User: The target is the GerMN domain-containing protein from Cohnella cholangitidis.

Target sequence: MGCCQGALEQLILGPQNSKDLHAVLTSDMKIEKLTPLADTVNVSLKHSDWEPKALVPAEMMEALVLTLTEATGLPQVRVVMNGDDSFLDSEQRSYDRPVTRPAYVNTLSR

Starting minibinder: SNLMVLVFSATDKSGNEFLALITIEDGKPTARLFPRDPDAPQSEKDVNELAEKVMDLAEEIAAHL

Co-folded model of the target and the binder:
């Protein structure tokens, strides 16, 4: 059963169904739209309880960036949250431009 | 092929914080550590010990898929 190409396409679409990304994001947050364009995956998020001026947890945003860059193979993520294309996280970082996947320290595979 | 991506917070013995990225592709797990403060001094020994613990978790998860 040769399903490698189709399974890869299903993995890219998985966050659109919220299954794999739900393990990273809280149940309050869903991907509304995910659009790869050039070196950037553009994602529109909906967060049911997020209020304007509330700060998004920085660790959650970091995890989101890692998840999306891993799932898409693209090096950058552009995030819009409830229509806000310049929101801040809890460490005062602005998401008004693409965010680059950070480097890693150690990799193990068995 | 199936891909699962999991991200956990992790802290080494020195108190340095990481995000642990676990990927399981077709049942084969990989673990990677991403420092939350890349400028903080890191102990290679402490980071490697953390990485082994994260990899043990990744293998346990993969075994139950």
């Amino acid at each position: 059963m040769g399903c490698c190409q189709g399974a890869l396409e299903q993995l890219i679409l998985g966050p659109q169904n919220s299954k794999d990304l739900h393990a990273v994001l809280t149940s309050d947050m869903k991907i509304e739209k995910l659009t790869p364009l050039a070196d950037t995956v553009n994602v529109s998020l909906k967060h049911s309880d997020w209020e304007p001026k509330a700060l998004v947890p920085a660790e959650m945003m970091e995890a989101l960036v890692l998840t999306l860059t891993e799932a898409t193979g693209l090096p950058q993520v552009r995030v819009v949250m409830n229509g806000d294309d310049s929101f801040l996280d809890s460490e005062q970082r602005s998401y008004d431009r693409p965010v680059t996947r950070p480097a890693y320290v150690n990799t193990l595979s068995r | 092929s199936n891909l699962m991506v999991l991200v956990f917070s992790a802290t080494d013995k020195s108190g340095n914080e990481f995000l642990a990225l676990i990927t399981i592709e077709d049942g084969k797990p990989t673990a990677r550590l991403f420092p939350r403060d890349p400028d903080a001094p890191q102990s290679e020994k402490d980071v490697n010990e953390l990485a082994e613990k994260v990899m043990d978790l990744a293998e346990e998860i993969a075994a139950h898929l």

Expert: All structures and outcomes here come from computational predictions of the interface, not from measurements.

User: I'm considering the binder mutant with leucine 33 to lysine and glutamine 42 to leucine. Does it bind better or worse than the start?

Expert: Far worse, by prediction. Binder Leu33 forms backbone hydrogen bonds with target Val105 and Asn106. Lysine keeps the Asn106 bond and leans against Leu108, but the binder moves, suggesting disturbed strand pairing. Binder position 42 only grazes the target either way.

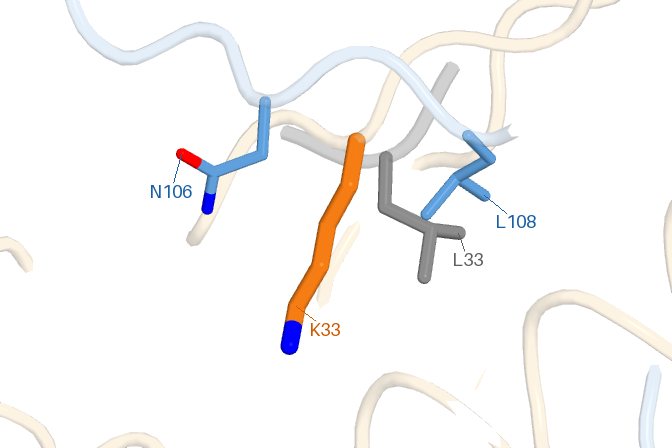
Leucine 33 to lysine, old side chain gray and new orange, with target Asn106 and Leu108 in blue. Each close-up shows one of several predicted models, with close polar atoms joined by dashes; the description keeps to bonds found in a majority of the models.

User: Should leucine 19 to tyrosine with lysine 28 to leucine be avoided?

Expert: Yes, predicted binding drops sharply. Tyr19 hydrogen-bonds to target Glu62 but loses leucine's contact with Ala63, while binder Arg36 trades salt bridges with target Glu62 and Glu91 for one with Glu59. The ring may crowd this helix. Binder position 28 makes no lasting contact.

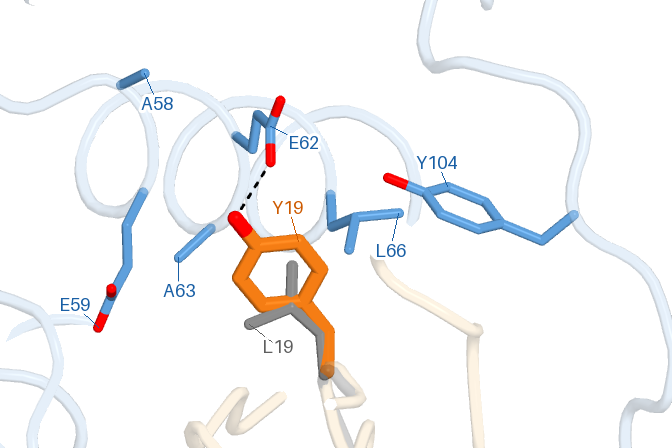
Leucine 19 to tyrosine near target Glu62, Ala63 and Leu66.

User: Tell me plainly whether proline 29 to glycine with phenylalanine 34 to glutamine helps or harms.

Expert: It harms modelled binding greatly. Binder Phe34 nestles among target Leu66, Pro102, Ala103 and Tyr104. Glutamine adds hydrogen bonds to the backbone there, probably poor compensation for a hydrophobic ring. Gly29 loses proline's faint contacts and may loosen its strand.

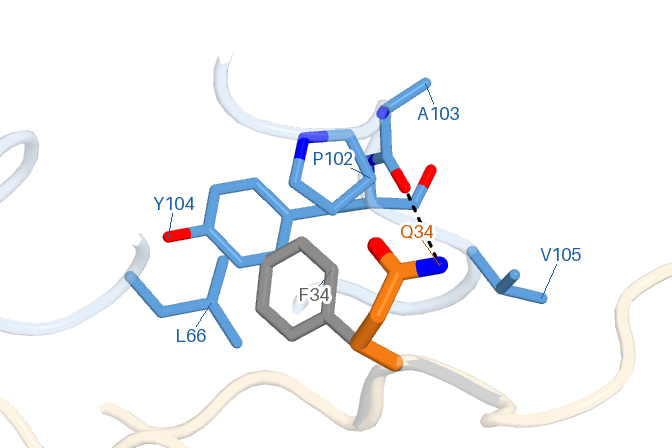
Phenylalanine 34 to glutamine among target Leu66, Pro102, Ala103 and Tyr104.

User: True or false: valine 5 to tyrosine with threonine 23 to histidine would boost affinity.

Expert: False; predicted affinity falls steeply. Binder Val5 and Thr23 both rest against target Glu70, and neither replacement does, though Tyr5 keeps Thr67 and reaches Ala71. The rings may fit poorly against this helix.

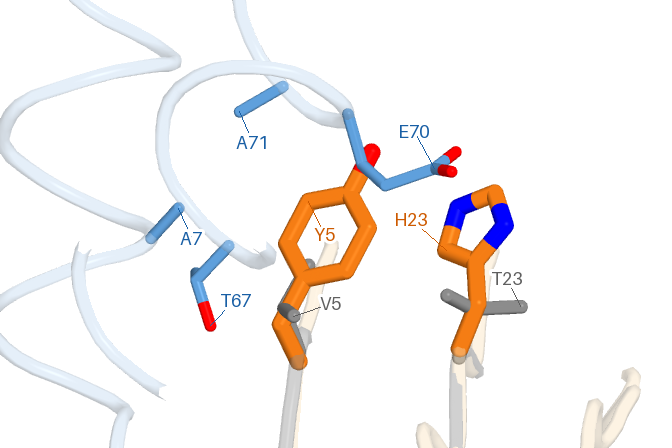
Valine 5 to tyrosine and threonine 23 to histidine near target Thr67, Glu70 and Ala71.

User: Should I expect serine 9 to tyrosine with glutamate 59 to glutamine to boost binding?

Expert: No, expect a large decline. Tyr9 gains a backbone hydrogen bond with target His22 and contacts with Ala23 and Val24. Neutral Gln59, however, loses glutamate's salt bridge with target Arg110, which may outweigh that gain.

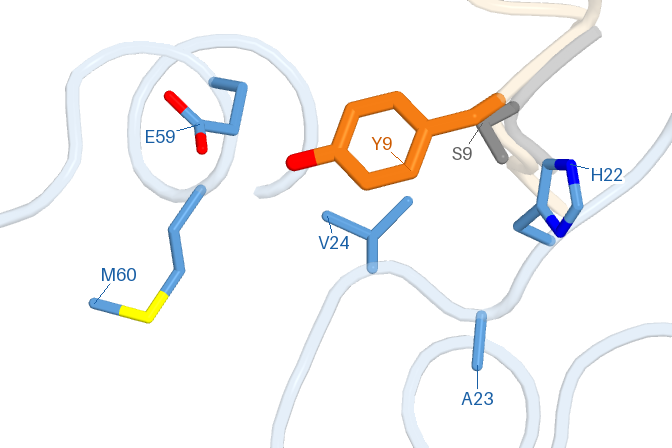
Serine 9 to tyrosine beside target His22, Ala23 and Val24.

User: Would leucine 3 to methionine with arginine 36 to histidine bind better or worse than the incumbent?

Expert: Much worse, the prediction says. Met3 newly touches target Glu70. His36 hydrogen-bonds to target Glu59 but gives up arginine's salt bridges with Glu62 and Glu91. That acidic patch probably prefers a long, positive side chain.

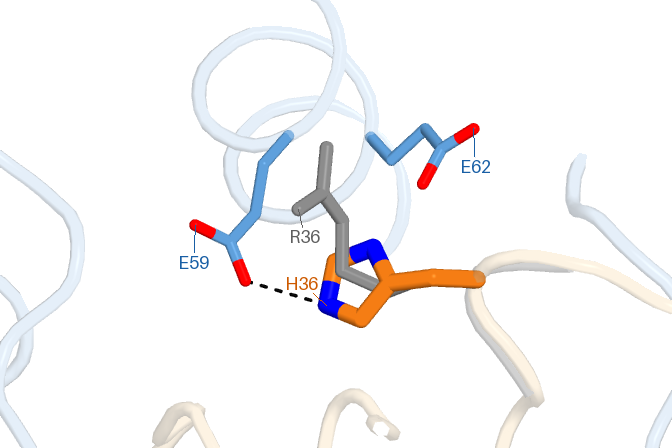
Arginine 36 to histidine near target Glu59 and Glu62.

User: Should I avoid valine 5 to threonine with threonine 23 to arginine?

Expert: Yes, computed binding drops. Arg23 adds a salt bridge with target Glu70, but the more polar Thr5 loses valine's contact with target Thr67. Either mutation could be responsible.

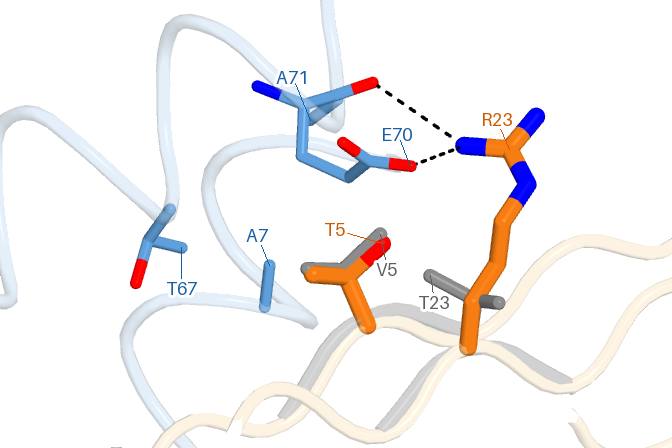
Valine 5 to threonine and threonine 23 to arginine near target Thr67 and Glu70.

User: Does phenylalanine 8 to tyrosine with proline 29 to valine help or harm?

Expert: It helps predicted binding, and this mutant becomes the incumbent. Binder Phe8 has no lasting contact, whereas tyrosine lies against target Gly14, Pro15 and Leu21. Val29 forms a backbone hydrogen bond with target Arg110, plausibly because it has the amide hydrogen proline lacks. Both may contribute.

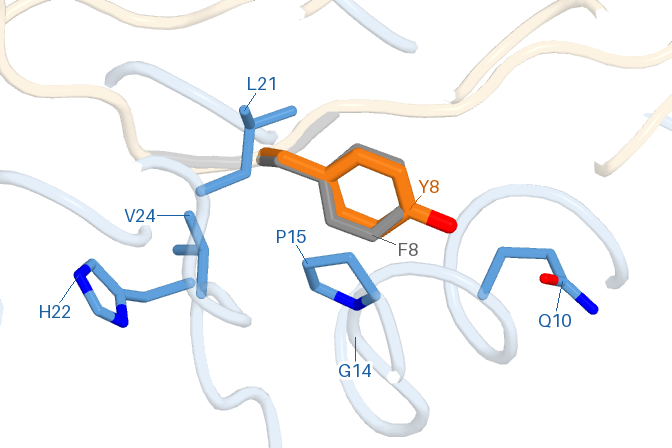
Phenylalanine 8 to tyrosine beside target Gly14, Pro15 and Leu21.

User: True or false: arginine 36 to serine with glutamate 59 to phenylalanine would raise affinity.

Expert: False; modelled affinity goes down. Ser36 loses the salt bridges with target Glu62 and Glu91. Phe59 still touches target Arg110 but cannot pair with its charge, and binder Asp56 loses its bridge there too. Lost charge pairing is the likely cost.

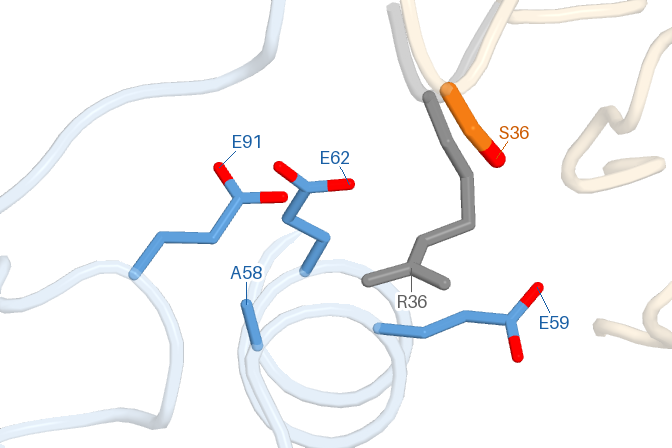
Arginine 36 to serine near target Glu59, Glu62 and Glu91.

User: Should I expect a boost from leucine 6 to methionine with alanine 51 to lysine?

Expert: No, expect a decline. Met6 still touches target Gln10, and Lys51 still touches target Leu108. Other binder contacts with target Val105 and Asn106 disappear, so the longer lysine may disturb the fit along that strand.

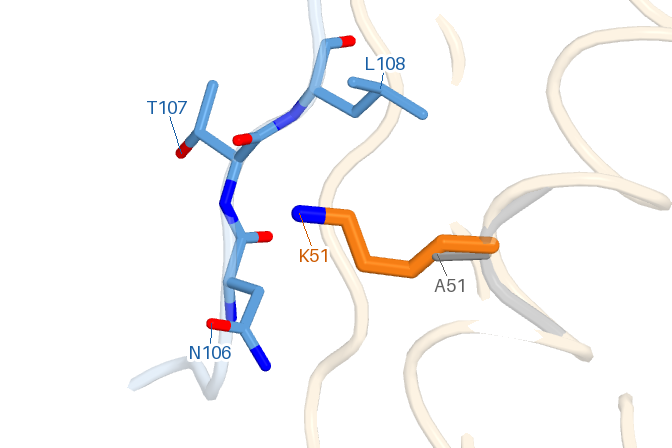
Alanine 51 to lysine beside target Asn106, Thr107 and Leu108.

User: I might order serine 9 to glutamine, leucine 33 to glutamine and leucine 57 to phenylalanine together. Better or worse than the incumbent?

Expert: Better; predicted binding improves, and all three carry forward. Gln9 keeps the backbone bond with target His22, hydrogen-bonds to Ala23's backbone and reaches Val24. Gln33 preserves the pairing with target Val105 and Asn106. The larger Phe57 adds target Ser18 to leucine's contacts with Pro15 and Leu21. Better coverage of this loop may explain the gain, though no mutation is isolated.

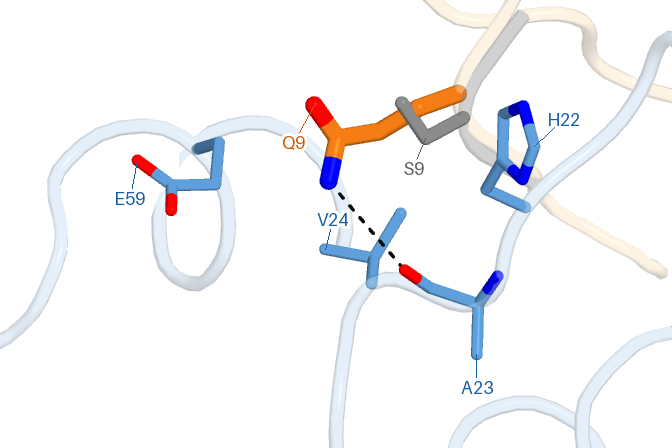
Serine 9 to glutamine beside target His22, Ala23 and Val24.

User: Should alanine 10 to isoleucine with glutamate 52 to tryptophan be avoided?

Expert: No, it boosts computed binding and becomes the incumbent. Ile10 settles against target Asp20 and Leu21, which alanine only brushes. Trp52 exchanges a salt bridge with target Arg110 for contact with Leu108. Added hydrophobic burial seems to outweigh that loss, and binder Gln9's loss of target Ala23 and Val24.

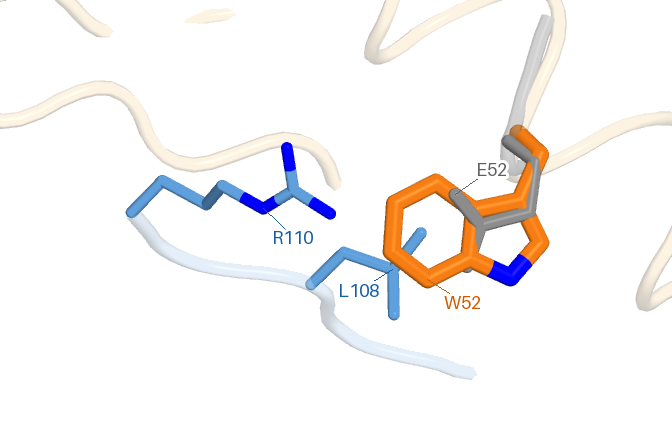
Glutamate 52 to tryptophan near target Leu108 and Arg110.

User: Plainly, does combining methionine 4 to phenylalanine, valine 7 to glutamine and phenylalanine 34 to valine help or harm?

Expert: It harms predicted binding badly. No reliable binding arrangement emerges, so the new contacts are unknown. In the incumbent, Met4 makes no lasting contact, but Val7 and Phe34 both touch target Leu66. Making one polar and shrinking the other plausibly undermines that hydrophobic patch.

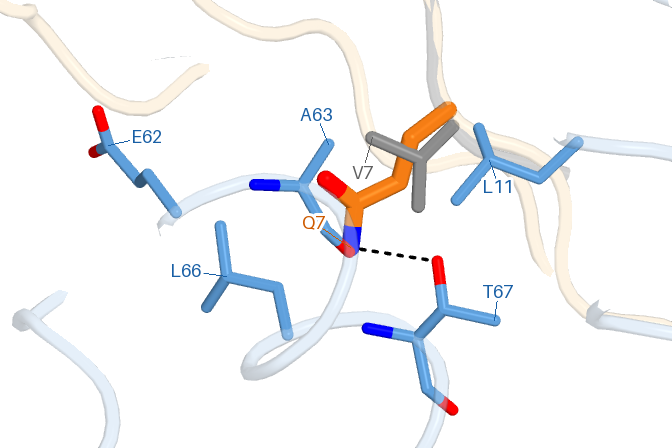
Valine 7 to glutamine near target Ala63, Leu66 and Thr67.

User: True or false: valine 5 to methionine with phenylalanine 34 to leucine would boost affinity.

Expert: False; predicted affinity plunges. Met5 keeps valine's contacts with target Thr67, Glu70 and Ala71, but Leu34 loses target Ala103 and Tyr104, and the binder sits differently. Hydrophobicity alone may not replace the ring.

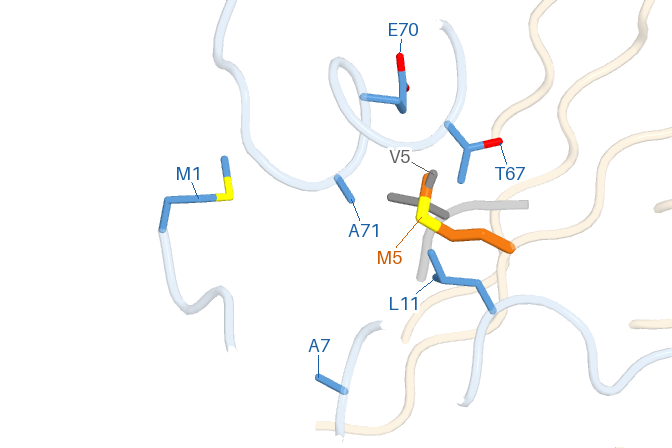
Valine 5 to methionine beside target Thr67, Glu70 and Ala71.

User: Should I expect arginine 36 to histidine with alanine 51 to serine to boost binding?

Expert: No, expect a decline. Ser51 gains a hydrogen bond to the backbone of target Ser109, but His36 again forfeits the bridges with target Glu62 and Glu91. Binder Val29 also loses its bond with target Arg110. These losses probably dominate.

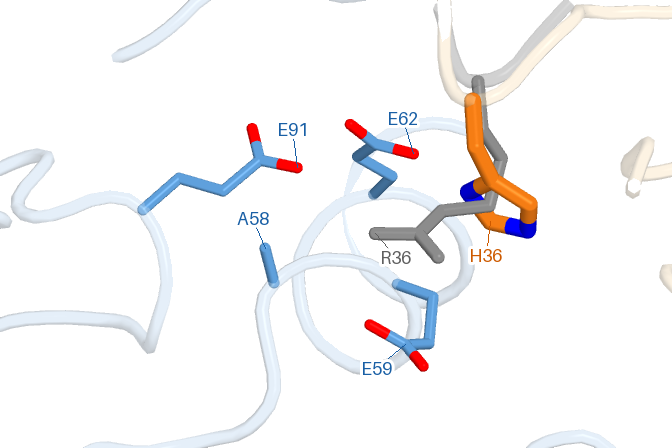
Arginine 36 to histidine near target Glu59, Glu62 and Glu91.

User: Would arginine 32 to phenylalanine, alanine 51 to valine and valine 54 to glutamate together bind better or worse?

Expert: Far worse in the prediction, with no trustworthy placement of the binder. Phe32 cannot keep arginine's salt bridge with target Glu70, Val51 adds bulk by target Leu108, and Glu54 puts charge near target Leu21. The cause remains uncertain.

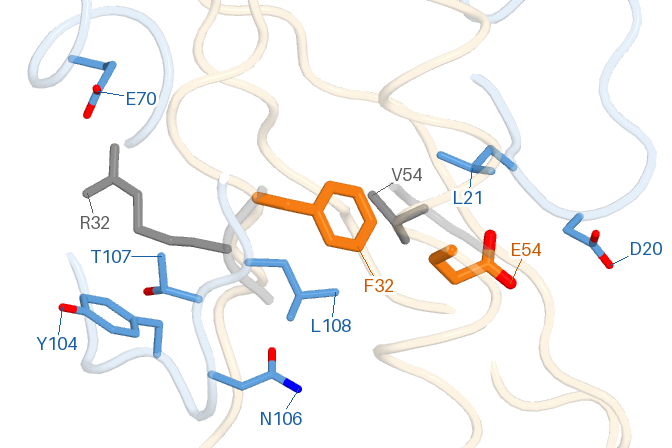
Arginine 32 to phenylalanine and valine 54 to glutamate, overlaid on the incumbent's arrangement, with target Leu21, Glu70 and Tyr104.

User: Which design is best overall, and what does this target want?

Expert: The incumbent, carrying Tyr8, Gln9, Ile10, Val29, Gln33, Trp52 and Phe57. It has a confidently modelled interface and is predicted to bind far better than the start.

Final sequence: SNLMVLVYQITDKSGNEFLALITIEDGKVTARQFPRDPDAPQSEKDVNELAWKVMDFAEEIAAHL

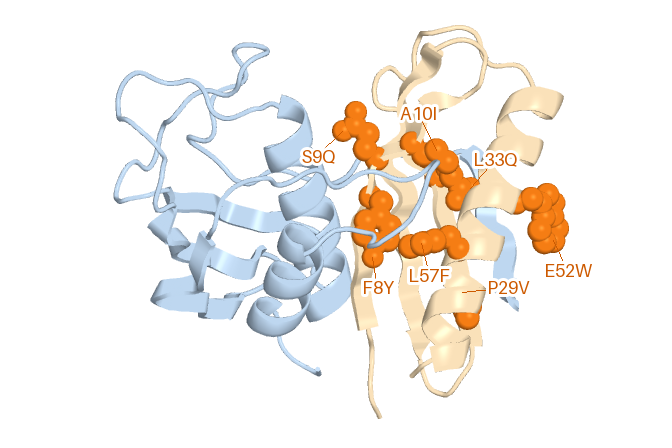
The final complex, with target pale blue, binder pale orange and mutated side chains as orange spheres.

The predictions favor backbone pairing of binder Val29, Ala31 and Gln33 with the target strand from Val105 to Arg110, and of binder Gln9 with target His22. They favor bulky, largely nonpolar side chains at binder positions 8, 10 and 57 around target Leu21, and at 52 against target Leu108.

Along the target helix from Ala63 to Ala71, they favor keeping binder Val5, Val7 and Leu19, plus the Phe34 ring between target Leu66 and Tyr104. The favored charge pairs are binder Arg36 with target Glu62 and Glu91, binder Arg32 with target Glu70, and binder Glu59 with target Arg110.

They argue against removing those charges, shrinking Phe34, enlarging Ala51, or adding polar contacts at the expense of hydrophobic fit. Since every mutant combines mutations, each single-position preference remains an inference.